The target is a phosphatidylethanolamine-binding protein from sea urchins (Euechinoidea). The site is mostly surface loops, with short stretches of strand, and a 71-residue minibinder faces it with two helices.

Target sequence: MECYSEHEIVPHVLDAPPPAILKVEWNDDVKCMLGNELTPTQVQKQPSVLEWETEEDALYTILFTDPDSPTRTDPNRVEVVHWLVFNIPGCDVSKGLVHAAYIESGPREGSGFHRYVYLVYKQSQPITPNDSYRPRSPERRKPWNTRKFVEEYGLGAPIAGNFYIAQFDNYVTQFRAEMMAAGSK

Starting binder: QAELSEEEKRELIQNLARNFAFLMKLEAKRNGGKMPEKGSPEFWAAVKALQEQFPGQEAEFQEELDKALRQ

Every structure, and whether binding rises or falls, comes from computation, with no experiment to confirm it. Each design is made from and compared with the template, the best binder so far.

Q: What does E42Q, in binder helix 2, do?

A: Predicted binding is essentially unchanged. Glutamate and glutamine both only graze target Thr128, which suggests that the charge matters little here. Binder Ala46 loses its contact with Thr128 at no evident cost. The starting binder remains the template.

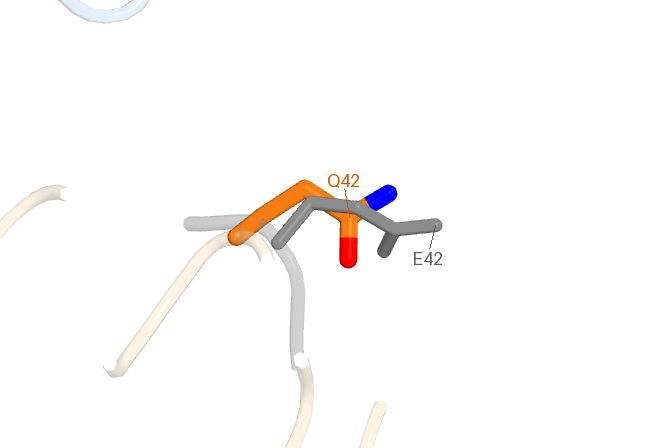
E42Q is shown with the old side chain gray and the new one orange; target residues, blue in close-ups, are too distant to appear here. Only one of the repeated predictions is pictured each time, with dashes for its possible hydrogen bonds; the text follows the consensus of the predictions, so the two can differ.

Q: How does N19Q/P55D, in helix 1 and a loop, fare?

A: It ranks worse and is dropped. In the template, binder Asn19 hydrogen-bonds to the side chain of target Asn87 and the backbones of Asn87 and Lys95, and rests against Leu97. Binder Pro55 has no lasting contact. Glutamine's extra carbon may push the amide out of register, but the design cannot be placed reliably on the target, and neither mutation is tested alone.

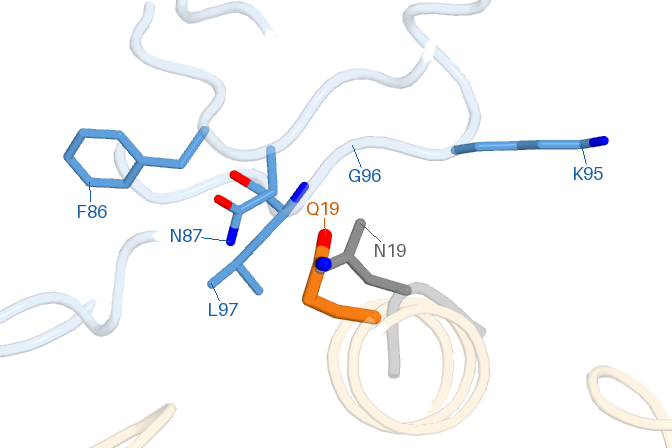
N19Q is shown with target Asn87, Lys95 and Leu97.

Q: What about N19H on its own?

A: Computed binding goes down, so Asn19 stays. The new binding geometry is uncertain. Histidine can donate and accept hydrogen bonds, but its bulkier ring probably cannot reproduce those the small amide makes with target Asn87 and Lys95.

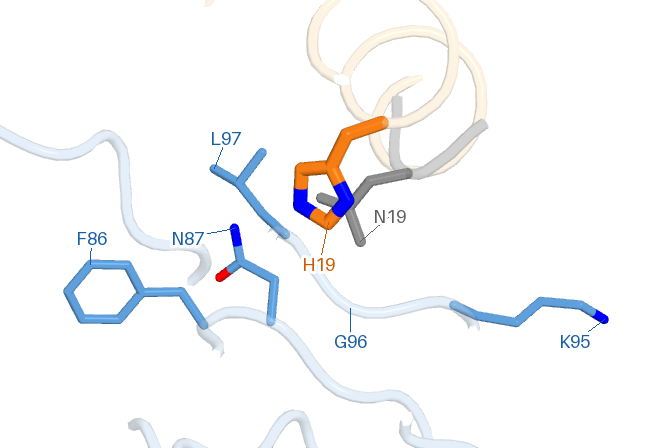
N19H appears beside target Asn87, Lys95 and Leu97.

Q: What follows from K29N, farther along helix 1?

A: The design scores below the template and is set aside. Binder Lys29 forms salt bridges with target Glu56 and Asp57. A shorter, neutral asparagine cannot pair with those charges, a plausible reason for the drop, although no dependable model shows its contacts.

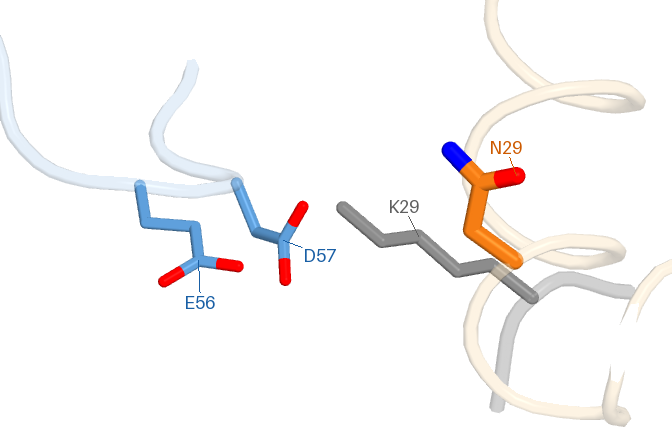
K29N is drawn with target Glu56 and Asp57.

Q: How does N15V, also in helix 1, compare?

A: Predicted binding is reduced, and Asn15 is kept. This binder asparagine hydrogen-bonds to the backbone of target Gly96 and Val98 while touching Leu97. The valine design has no trustworthy placement, but a hydrocarbon side chain would presumably leave those backbone groups without a partner.

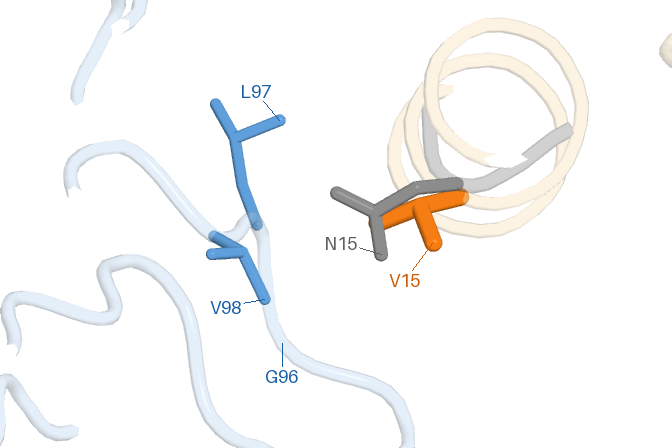
N15V is shown with target Gly96, Leu97 and Val98.

Q: What happens with N19I/F22L in helix 1?

A: It ranks worse, leaving the template as it is. Isoleucine cannot make the side-chain hydrogen bonds of binder Asn19, and leucine replaces the Phe22 ring that lies against target Pro89. Either loss could matter, and the modelled complex is too uncertain to say more.

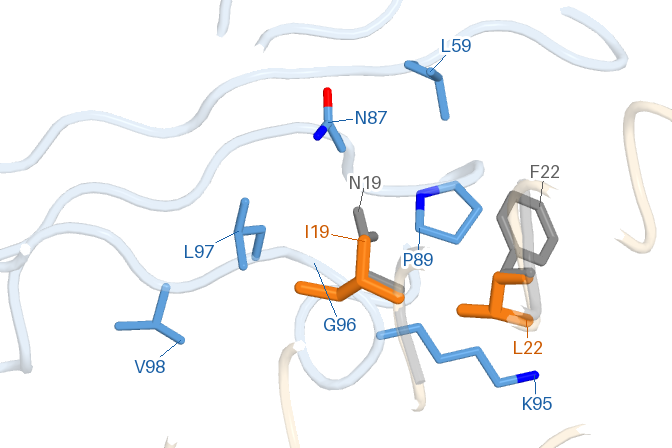
N19I/F22L is laid onto the earlier design's pose, near target Asn87, Pro89, Lys95 and Leu97.

Q: What is the effect of Q53Y in helix 2?

A: Computed binding goes up sharply. Binder Gln53 only brushes target Ser132. Tyrosine nestles among target Leu97, His99, Pro129, Ser132 and Tyr133, and hydrogen-bonds to His99 and the Val98 backbone. It appears to fill an unused pocket, burying its ring while its hydroxyl finds polar partners.

Helix 1 also gains packing, with binder Leu23, Leu26 and Lys29 against target Asn87, Leu59 and Asp57, respectively, while binder Ala46 leaves target Thr128. This design becomes the template.

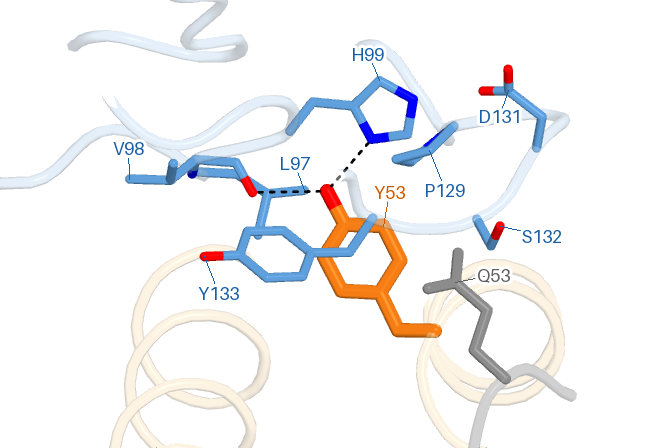
Q53Y is shown with the old binder laid onto the new pose, among target Leu97, Val98, His99, Pro129, Ser132 and Tyr133.

Q: Where does F22Y/L26R, in helix 1, rank?

A: It scores above the template, and both mutations carry forward. Binder Tyr22 lies against target Pro89, as phenylalanine does. Binder Leu26 simply touches target Asp57 and Leu59, whereas arginine keeps the Leu59 contact and adds a salt bridge to Asp57 and a hydrogen bond to its backbone. Binder Lys29 meanwhile gives up its bridge to target Glu56 and its packing against Asp57. Arginine's long stem and charged tip seem suited to this partly greasy, partly acidic patch, though the two mutations' contributions are not separated.

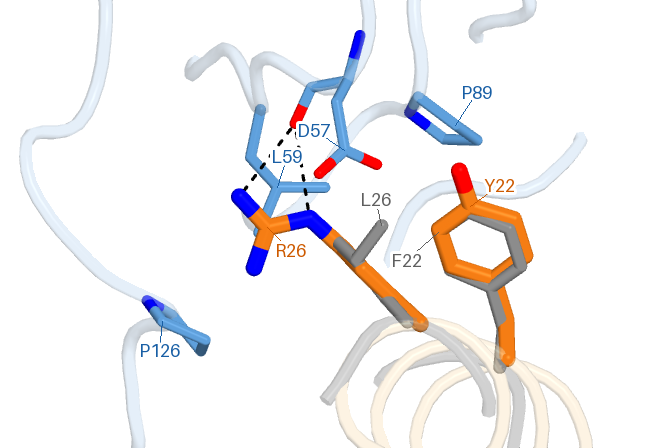
F22Y/L26R appears with target Asp57, Leu59, Pro89 and Pro126.

Q: What does A2K/R26H, in the N-terminal loop and helix 1, do?

A: Predicted binding is greatly reduced, and the template stands. Binder Ala2 bonds to target Glu139 through its backbone, which lysine could in principle also do. Histidine is shorter than arginine and mostly neutral, so losing the hold on target Asp57 is a reasonable guess. Without a reliable structure, neither mutation can be singled out.

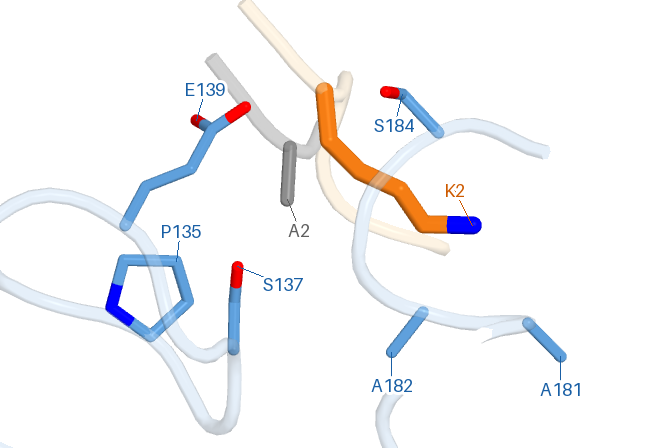
A2K is drawn with target Pro135, Ser137 and Glu139.

Q: How does K48R, in helix 2, turn out?

A: It ranks about level, and Lys48 is retained. The binder's lysine leans on target Thr128 and hydrogen-bonds to the Pro129 backbone, while arginine merely skims Thr128. Those lysine contacts therefore seem to contribute little.

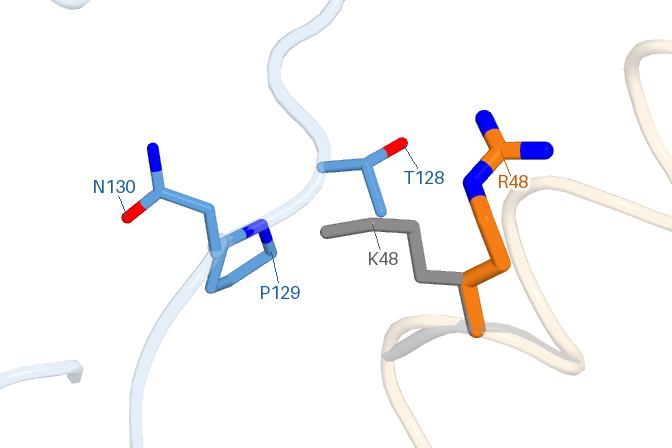
K48R is shown near target Thr128, Pro129 and Asn130.

Q: What comes of F20I/E52D, one mutation in each helix?

A: Computed binding goes down steeply, so neither is kept. Binder Phe20 lightly touches target Leu97, Ile127 and Thr128, and isoleucine has no stable contact. Binder Glu52 lies along target Asn130 and Asp131 and bonds to Ser132 through its backbone; the shorter aspartate bonds to Ser132 but loses that packing.

Binder Tyr53 also trades target Leu97 for Pro135 and a bond to the Tyr133 backbone, and binder Lys48 loses its contacts as Ala45 meets target Thr128. The smaller side chains may alter how helix 2 is seated.

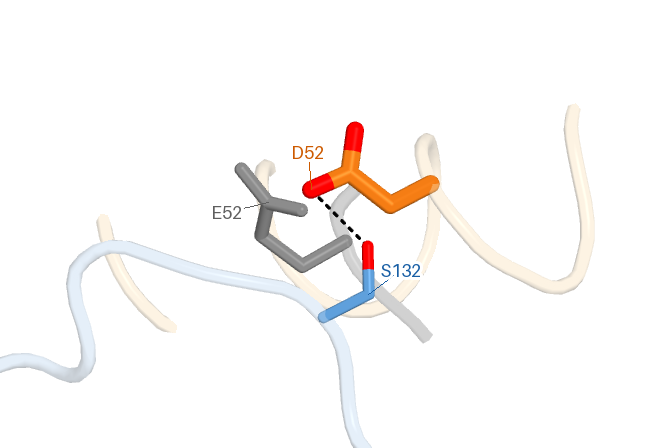
E52D is shown beside target Ser132, with the old binder laid onto the new pose.

Q: And R30E/A45T, again one in each helix?

A: The design scores far below the template and is discarded. Binder Arg30 forms a salt bridge with target Asp57, whereas glutamate makes no persistent contact and may be repelled. Binder Ala45 grazes target Thr128, a touch that threonine does not maintain. Binder Leu23 also loses target Leu59, and binder Lys48 loses target Thr128 and Pro129. The charge reversal is a likely contributor, but it is not tested alone.

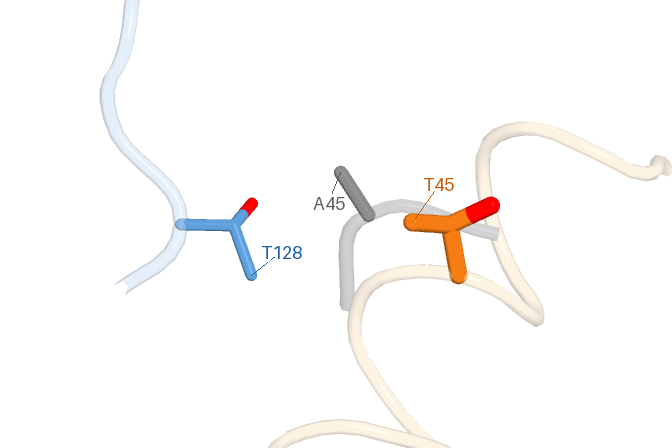
A45T appears next to target Thr128.

Q: How does Q1T/N19L, at the N-terminus and in helix 1, compare?

A: It ranks far worse and is not adopted. In the template, binder Gln1 hydrogen-bonds to target Arg140; the new design's contacts cannot be assigned with confidence. Leucine is close to asparagine in size but cannot make its side-chain bonds to target Asn87 and Lys95. That probably hurts, though Q1T may share the cost.

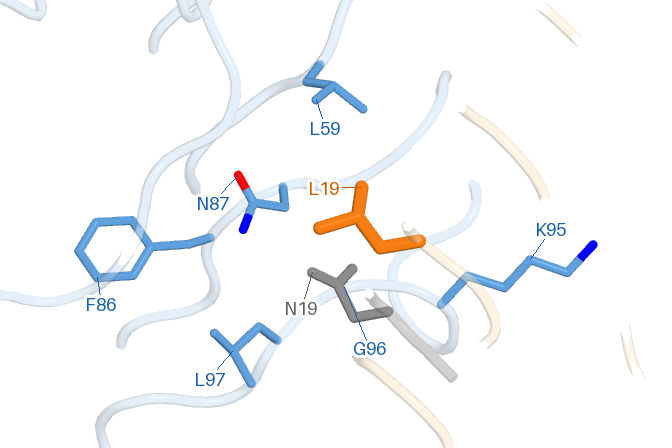
N19L is drawn with target Leu59, Asn87, Lys95 and Leu97.

Q: What is the result of N19V/R26Y in helix 1?

A: Predicted binding is much reduced, and the template is unchanged. Valine lacks the amide that engages target Asn87 and Lys95, and tyrosine lacks the charge that pairs with target Asp57. Removing two polar anchors together could explain the fall, but no credible bound arrangement emerges to check this.

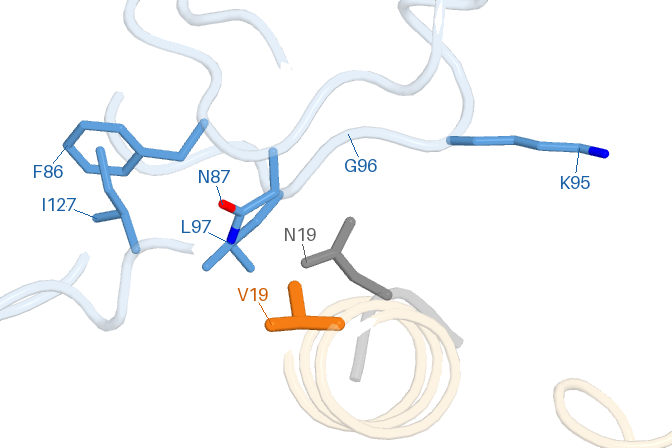
N19V is shown with target Asn87, Lys95, Leu97 and Ile127.

Q: What does V47F/E52L, in helix 2, do?

A: Predicted binding is improved, and this design becomes the template. Binder Leu52 covers target Asn130 and Asp131 as glutamate does, without the backbone bond to Ser132. Removing a negative charge beside Asp131 while keeping the packing may help. Neither valine nor phenylalanine at binder position 47 makes sustained target contact, so any effect there is probably indirect.

Binder Ala45 settles against target Thr128, binder Leu4 leaves target Tyr133 and Pro135, and binder Lys48 loses its bond to target Pro129. The contacts alone do not clearly explain the gain or show which mutation provides it.

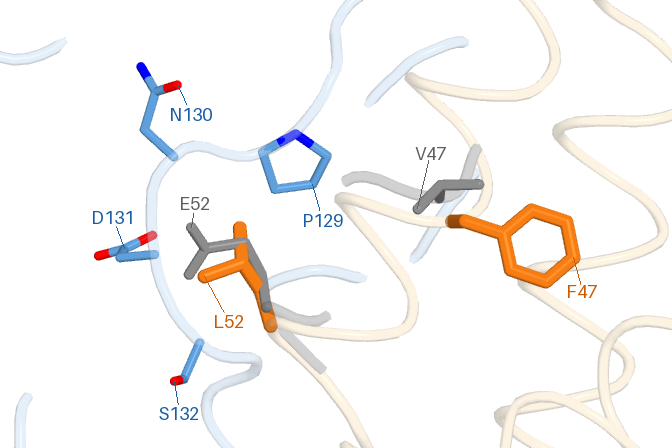
V47F/E52L appears with target Pro129, Asn130, Asp131 and Ser132.

The best design overall is F22Y/L26R/V47F/E52L/Q53Y. It ranks far better than the starting binder, and its interface is predicted with confidence.

Final binder: QAELSEEEKRELIQNLARNFAYLMKREAKRNGGKMPEKGSPEFWAAFKALQLYFPGQEAEFQEELDKALRQ

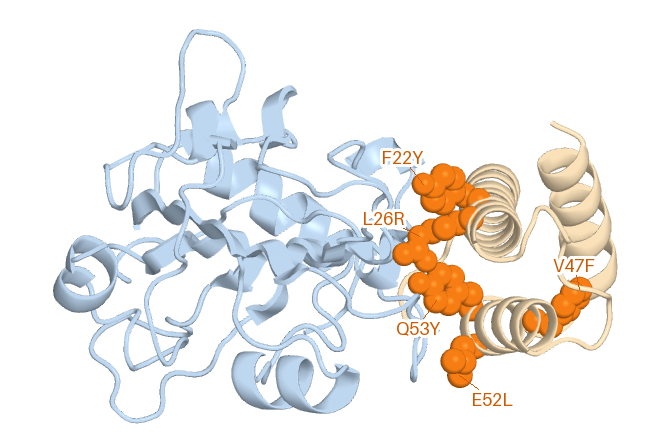
The final complex is shown with the target pale blue, the binder pale orange and side chains that differ from the start as orange spheres.

The predictions favor a binder that surrounds target Leu97 and satisfies the backbone nearby. On helix 1, that means the small amides of Asn15 and Asn19, supported by nonpolar Leu12, Leu16 and Leu23. On helix 2, it means Tyr53, the clearest single gain, with its ring packed and its hydroxyl available to target Val98 and His99.

With less certainty, since the mutations come in pairs, they favor an aromatic ring at binder position 22 against target Pro89, arginine at 26 beside target Asp57 and Leu59, and leucine at 52 over target Asn130 and Asp131. Binder positions 42 and 48 tolerate the conservative swaps tried. The predictions argue against replacing either asparagine, removing positive charge from binder positions 26, 29 or 30 near the target's acidic loop, or shrinking the binder's side chains at 20 and 52 together.